Scientist: The target is a protein adenylyltransferase: MKTLHEILKILEIHKQELKERFGVLKIGVFGSIARGEETGKSDIDIYVEIDLEKMSFSKYLELIDYLENLLGRKVDLLTRDSVETIRIPYIKEEIKGSIVYV

The starting binder is a nanobody: EVQLVESGGRLVRTGGSLRLSCAASGFTFSYSMMGWFRQAPGKEREVVAAISPPGDSTWHADFVKGRFTISRDNAKNTVYLQMNSLKPEDTAVYYCAALVRPDENPGVARLYWGQGTQVTVSS

Modelled complex:
């Protein structure tokens, strides 16, 4: 079972590969793990900002698979563009305010 | 709940052909990107092909390009992988994957997997 600190450490160690392979410019954790409310089996909520010139269909699928293998848990992925599609303003602002960046 | 059920994996000879199918349910299929991954014994799982939600854009890994073709039928909620000119190195469990945005987690995307179907290519 990984804590927030352990998750952030793992992501930091792999940050160069995330950038080079997937175009990840920023990465953070949000949701229940970032709030300290998680169970040991909760999905990990990951936020990313991606260089759009490097992103493709296959890379998006590969990124999620990569993160799940790296962290050993299911990952819910949120991109910068996807944040803007959230229709309920309270939820959008809570997410934005909760991101703990690597 | 999201379900993905692969079928069509079997033993075939080198040079042979095979078509895999993945039946999907529990989500709006036509809004989801779909992909095929494979995992050979002792290797990491790797993406083989991907297809856009309307089916108008596809991607294939270089190691299968010209031999495999991903397609989808949104009326049947099914994604396919046509596999031609099969080689022993194509031996793997093939997994269907769906990128789904669940209603309870607005804005996020989650990857769902089928149970896999075994493809074995004999010399």
């Amino acid at each position: 079972m990984k804590t927030l600190h352990e998750i952030l450490k793992i992501l930091e160690i792999h940050k160069q590969e995330l950038k080079e392979r997937f175009g990840v410019l920023k990465i953070g954790v949000f949701g229940s793990i970032a709030r300290g409310e998680e169970t040991g089996k909760s999905d990990i909520d990951i936020y990313v900002e991606i260089d759009l010139e490097k992103m493709s269909f296959s890379k998006y699928l590969e990124l999620i698979d990569y993160l799940e293998n790296l962290l050993g848990r299911k990952v819910d992925l949120l991109t910068r563009d996807s944040v803007e599609t959230i229709r309920i303003p309270y939820i959008k602002e809570e997410i934005k305010g909760s991101i703990v960046y690597v | 709940e999201v379900q993905l059920v692969e079928s069509g994996g079997r033993l075939v000879r080198t040079g042979g052909s095979l078509r895999l199918s993945c039946a999907a349910s529990g989500f709006t299929f036509s809004y989801s990107m779909m992909g095929w991954f494979r995992q050979a014994p002792g290797k990491e799982r790797e993406v083989v092909a991907a297809i856009s939600p309307p089916g108008d854009s596809t991607w294939h890994a270089d190691f299968v390009k010209g031999r495999f073709t991903i397609s989808r039928d949104n009326a049947k909620n099914t994604v396919y992988l046509q596999m031609n000119s099969l080689k022993p190195e194509d031996t793997a469990v093939y997994y269907c994957a769906a990128l789904v945005r669940p209603d309870e987690n607005p804005g996020v995307a989650r990857l769902y997997w089928g149970q896999g179907t075994q493809v074995t290519v004999s010399s």

With each chain numbered sequentially, where do they meet?

Colleague: The binder's framework and its CDR1 and CDR2 loops cover a target helix bearing Phe57, Leu61 and Asp65. CDR3 runs along the target strand containing Asp76, Leu77 and Leu78. All structures and binding effects here are model predictions, not experimental findings.

Scientist: How would you classify swapping the binder's alanine 109 to isoleucine and arginine 110 to asparagine: enhancing, neutral or detrimental?

Colleague: Strongly detrimental to predicted affinity. Ala109 makes a backbone hydrogen bond with target Leu77, and Arg110 forms salt bridges with target Asp43 and Asp76. The mutant cannot be placed reliably, so its contacts are unknown, but losing a positive charge beside those acids is a plausible cause.

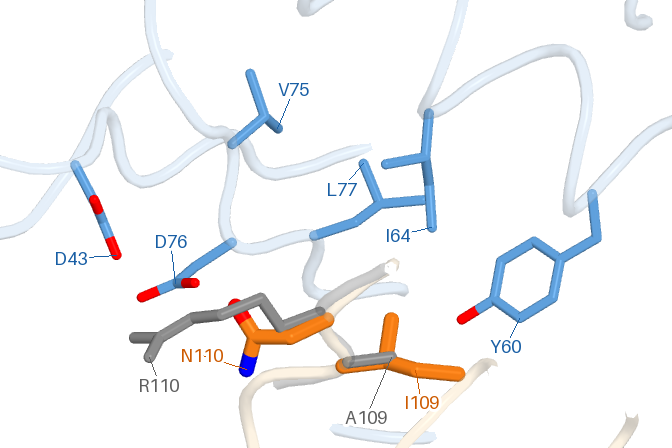
Alanine 109 to isoleucine and arginine 110 to asparagine, overlaid on the earlier pose, with old side chains gray, new ones orange and target residues, including Asp43, Asp76 and Leu77, blue. These views use one predicted model apiece and draw its polar contacts as dashes; a bond that most other predictions lack is treated as absent in the text.

Scientist: Does serine 57 to aspartate with alanine 109 to leucine strengthen the binder's hold?

Colleague: Yes, predicted binding strengthens, and this becomes the working design. Binder residue 57 still rests against target Phe57, and Leu109 keeps the backbone bond to target Leu77. These unchanged contacts don't explain the gain or show which swap matters.

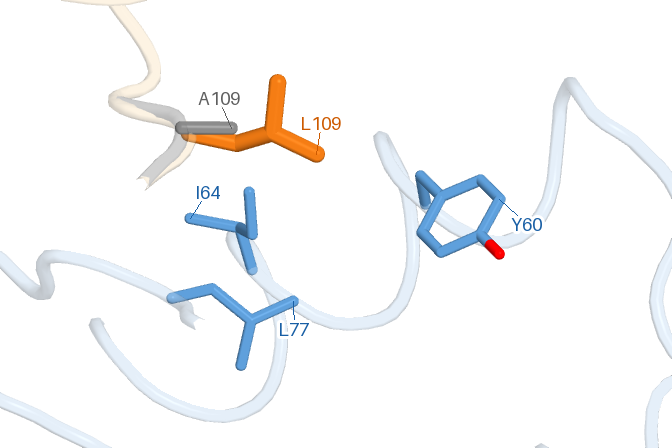
Alanine 109 to leucine, with target Tyr60, Ile64 and Leu77.

Scientist: Would the proline 106 to threonine mutant bind less well than the working design?

Colleague: No, it is expected to bind better, and the swap is kept. In the working design Pro106 has no stable contact, whereas threonine meets target Ile95. Its methyl group may suit that hydrophobic side chain, or removing proline may let the loop settle.

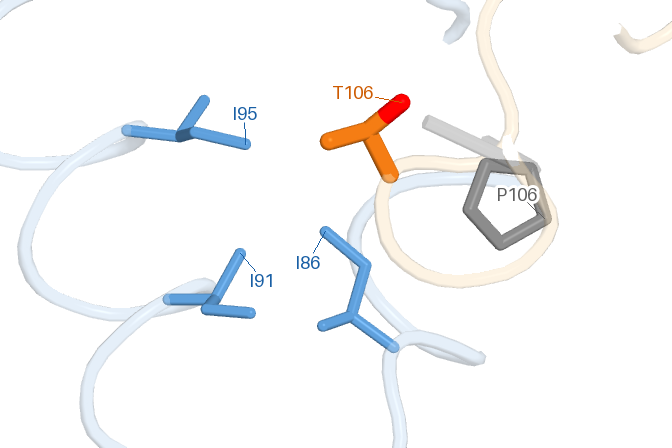
Proline 106 to threonine, with the old binder overlaid on the new pose near target Ile86, Ile91 and Ile95.

Scientist: Is tyrosine 31 to glutamate enhancing, neutral or detrimental?

Colleague: Neutral in the predictions, so it isn't adopted. Neither residue at this CDR1 position consistently reaches the target, which probably explains why the new charge matters little.

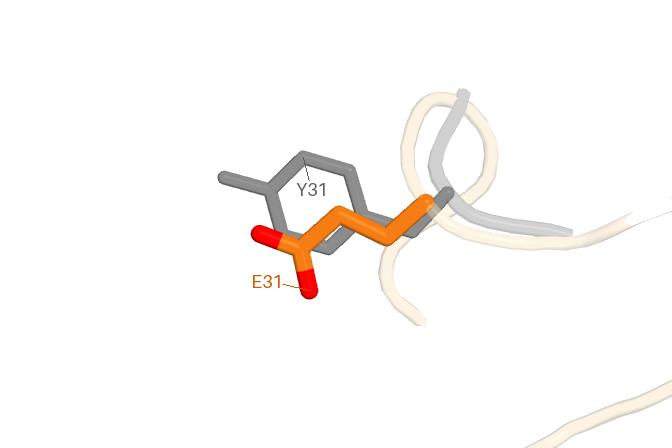
Tyrosine 31 to glutamate, with no target residue near enough to draw.

Scientist: Does isoleucine 51 to phenylalanine with tryptophan 59 to leucine tighten binding?

Colleague: No, modelled binding weakens. In CDR2, residue 51 still only grazes target Phe57, and residue 59 still lies against target Phe57 and Ser58. Binder Ser52 gains contact with Phe57, but binder Phe37 and Leu99 lose target Asp65 and Leu61, respectively. Leucine may cover the helix less well than tryptophan's broad ring, though neither swap is isolated.

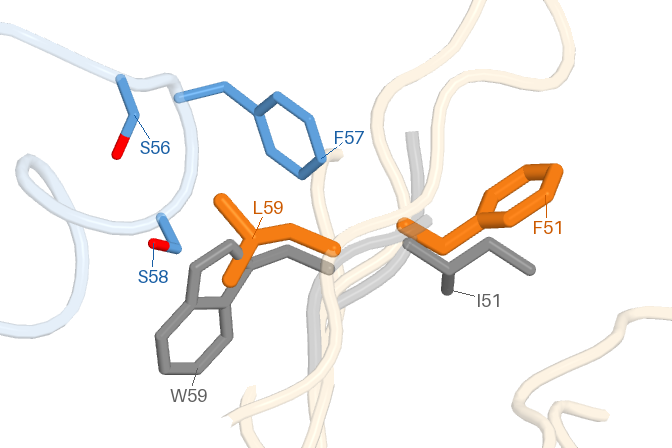
Isoleucine 51 to phenylalanine and tryptophan 59 to leucine, with target Ser56, Phe57 and Ser58.

Scientist: Would the asparagine 105 to tryptophan mutant bind less well?

Colleague: No, about as well by prediction, so asparagine stays. It skims target Ile86, Ile88 and Ile91, while tryptophan settles against Ile88. That added hydrophobic contact brings no clear benefit.

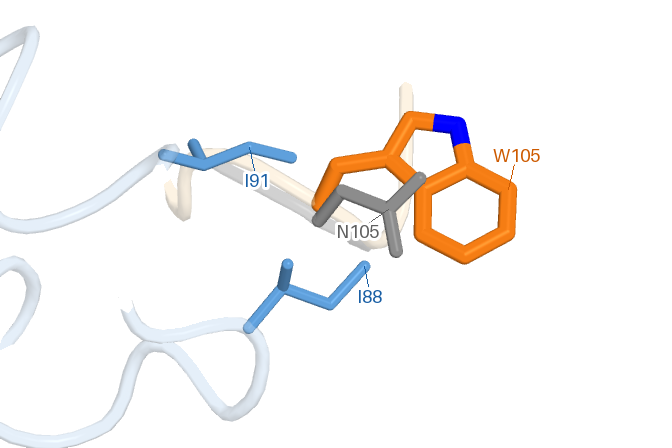
Asparagine 105 to tryptophan, beside target Ile88 and Ile91.

Scientist: How would you classify tryptophan 59 to arginine with glycine 107 to valine?

Colleague: Detrimental to computed affinity. Arg59 retains contact with target Phe57 and Ser58. Gly107 only brushes target Leu77, Leu78 and Ser82, whereas valine presses against Leu78, Ser82 and Ile86. Binder Val108 gains target Leu77, but Leu99 loses target Leu61 and Thr106 loses target Ile95. Either the missing aromatic ring or a crowded CDR3 could be responsible.

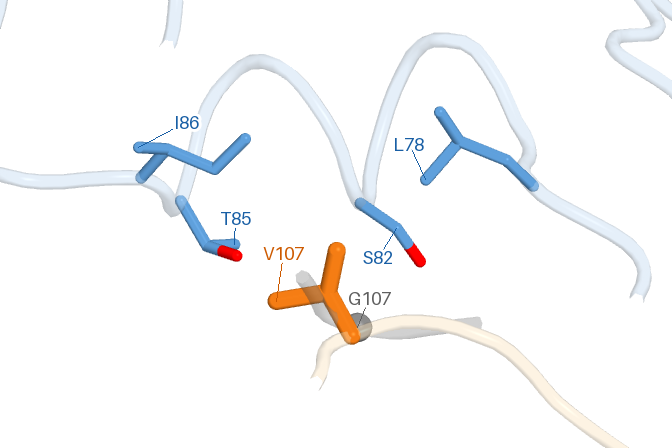
Glycine 107 to valine, with target Leu78, Ser82 and Ile86.

Scientist: Does threonine 106 to tyrosine with glycine 107 to threonine strengthen the hold?

Colleague: No, predicted binding gets weaker. Tyr106 gives up target Ile95 and finds no lasting replacement, while Thr107 makes only glycine's glancing contacts. Binder Val108 gains target Leu77, apparently without making up the loss.

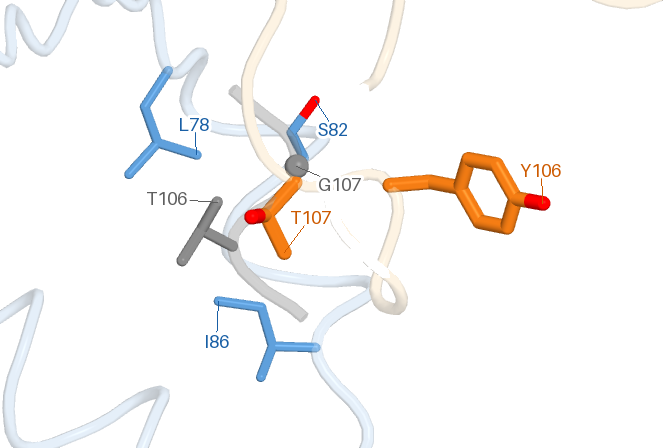
Threonine 106 to tyrosine and glycine 107 to threonine, with the old binder overlaid on the new pose near target Leu78, Ser82 and Ile86.

Scientist: Would a mutant combining aspartate 57 to phenylalanine and glycine 107 to tryptophan bind less well?

Colleague: Yes, far less well in the model. Binder residue 57 still contacts target Phe57. Trp107 spreads over target Leu78, Ile86, Ile91 and Ile95 and makes a backbone hydrogen bond with Ser82. Again Val108 gains target Leu77 while Thr106 loses target Ile95. The extra contacts may come at the expense of a loop shape that glycine allows, though the other swap could contribute.

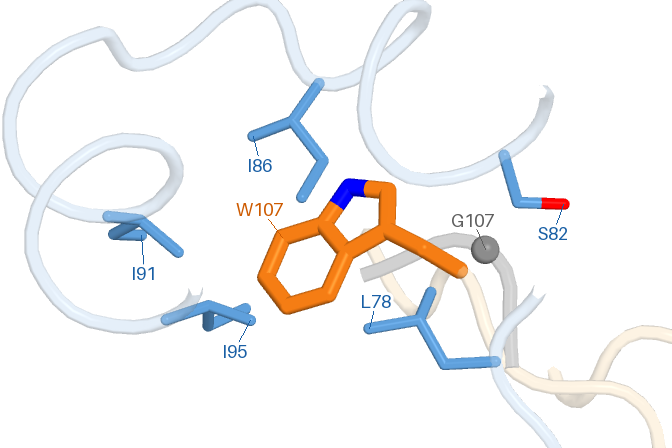
Glycine 107 to tryptophan, among target Leu78, Ser82, Ile86, Ile91 and Ile95.

Scientist: Is valine 108 to phenylalanine enhancing, neutral or detrimental?

Colleague: Detrimental, as predicted affinity falls. The ring touches target Asp76 and Leu78, just as valine does, and binder Thr106 loses target Ile95. Its bulk probably shifts the neighboring stretch of CDR3.

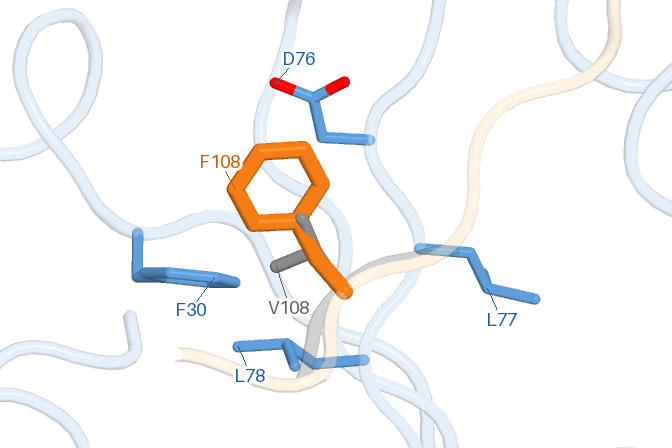
Valine 108 to phenylalanine, with target Phe30, Asp76, Leu77 and Leu78.

Scientist: Does alanine 50 to tryptophan with valine 108 to methionine improve the grip?

Colleague: No, computed binding is much weaker. Ala50 in CDR2 sits against target Phe57 and Ser58; tryptophan keeps Phe57, reaches Leu61 and hydrogen-bonds to Ser58. Met108 adds target Phe30. Contacts with target Tyr60 and a salt bridge from binder Glu44 to target Arg21 also appear. However, binder Asp57 and Trp59 lose target Phe57, and Phe37 loses target Asp65. I suspect the large ring disturbs the seating on the helix, though methionine may share the blame.

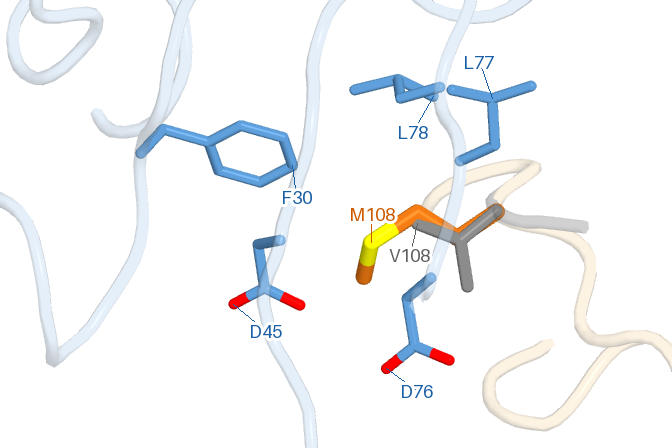
Valine 108 to methionine, near target Phe30, Asp76 and Leu78.

Scientist: Would arginine 101 to threonine with leucine 109 to isoleucine leave it binding less well?

Colleague: No, it is expected to bind about as well, and neither swap is kept. Residue 101 loses its hydrogen bond to target Ser82. Ile109 preserves the backbone bond and adds packing against target Ile64 and Leu77, while Leu99 and Asn105 reach target Tyr60 and Ile91. Gains and losses may cancel. Since isoleucine seems tolerated here, the earlier Ile109 mutant more likely suffers from losing Arg110.

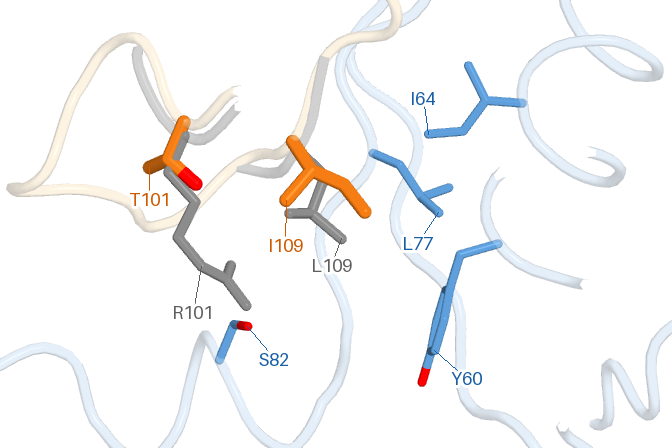
Arginine 101 to threonine and leucine 109 to isoleucine, with target Tyr60, Ile64, Leu77 and Ser82.

Scientist: How would you classify methionine 33 to asparagine with valine 108 to leucine?

Colleague: Detrimental to modelled affinity. Met33 in CDR1 spans target Phe57 and Leu61, but asparagine reaches only Phe57, which binder Trp59 now loses. Leu108 adds target Phe30, and Leu111 picks up target Leu61. A short polar residue probably suits this hydrophobic helix face poorly.

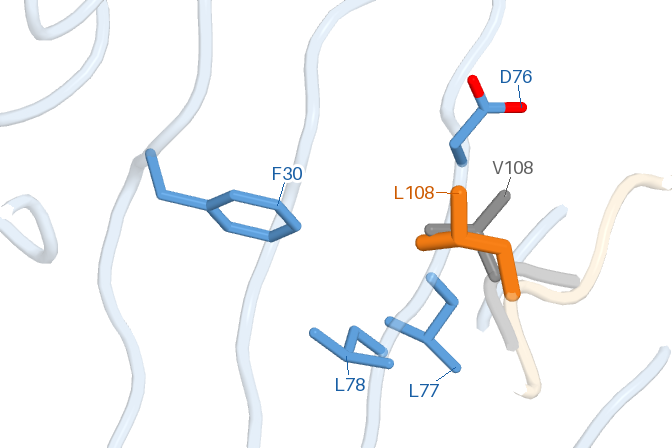
Valine 108 to leucine, with target Phe30, Asp76, Leu77 and Leu78.

Scientist: Does methionine 33 to aspartate with threonine 106 to tyrosine strengthen binding?

Colleague: No, it is predicted to weaken it. As with asparagine, residue 33 loses target Leu61, binder Leu111 picks it up, and Trp59 leaves target Phe57. Tyr106 trades threonine's packing on target Ile95 for faint contact with Ile86, Ile91 and Ile95. Both swaps plausibly cost hydrophobic packing.

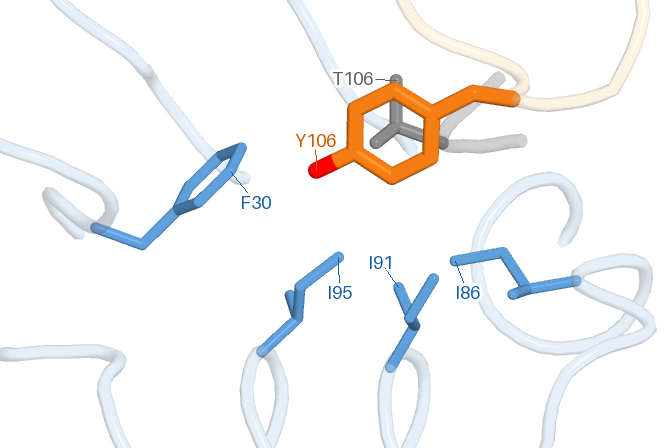
Threonine 106 to tyrosine, near target Ile86, Ile91 and Ile95.

Scientist: Would a mutant with asparagine 105 to tryptophan and glycine 107 to threonine bind less well?

Colleague: Yes, less well by prediction. Light contacts become firmer, with Trp105 against target Ile91 and Thr107 hydrogen-bonded to the backbone of target Ser82, so contacts don't explain the loss. Because Trp105 alone is neutral, suspicion falls on replacing glycine, which permits backbone angles that other residues disfavor.

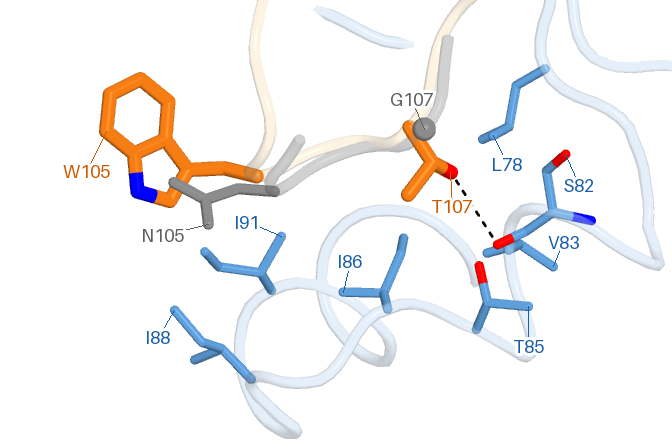
Asparagine 105 to tryptophan and glycine 107 to threonine, with target Ser82, Ile86, Ile88 and Ile91.

Scientist: Is proline 102 to isoleucine with valine 108 to leucine enhancing, neutral or detrimental?

Colleague: Enhancing for predicted affinity, and both swaps are kept. Pro102 has no stable contact, whereas isoleucine lies against target Asp76. Leu108 holds target Asp76 and Leu78 and adds Leu77, and Asn105 gains target Ile91. The two aliphatic side chains may cover the strand more fully, but neither can be credited alone.

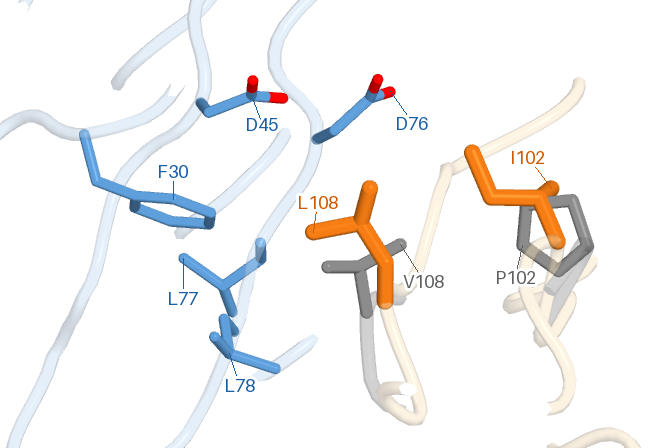
Proline 102 to isoleucine and valine 108 to leucine, with target Asp76, Leu77 and Leu78.

Scientist: Which design is best overall?

Colleague: That one, carrying Asp57, Ile102, Thr106, Leu108 and Leu109. It has a confidently modelled interface and is predicted to bind far better than the start: EVQLVESGGRLVRTGGSLRLSCAASGFTFSYSMMGWFRQAPGKEREVVAAISPPGDDTWHADFVKGRFTISRDNAKNTVYLQMNSLKPEDTAVYYCAALVRIDENTGLLRLYWGQGTQVTVSS

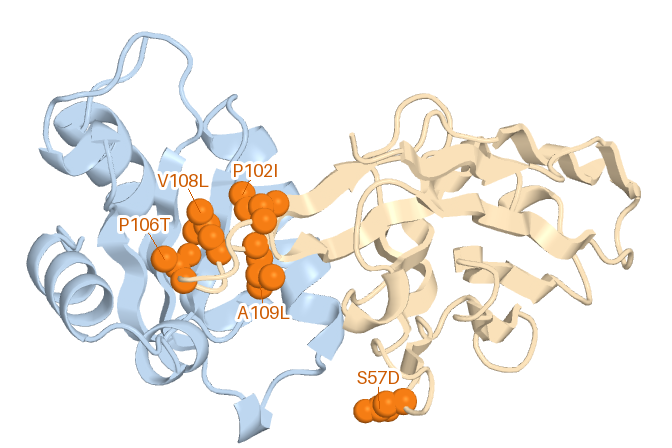
The whole final complex, with the target pale blue, the binder pale orange and side chains that differ from the start as orange spheres.

Scientist: What does this target want from a binder?

Colleague: On the helix, the predictions favor hydrophobic cover for target Phe57 and Leu61, supplied by binder Met33, Phe37, Trp59, Leu99 and a small Ala50, with Arg45 pairing with target Asp65. Along the strand, they favor aliphatic residues at binder positions 102, 108 and 109, the backbone bond to target Leu77, and Arg110's positive charge beside target Asp43 and Asp76. Nearby, they prefer Thr106 against target Ile95, followed by glycine.

They argue against phenylalanine at binder position 108. Less firmly, since the swaps come in pairs, they disfavor short polar residues at 33, large rings at 50 or 106, and replacing Trp59, Gly107 or Arg110. Added bulk that displaces existing contacts tends to lower predicted binding, even when it touches more of the target.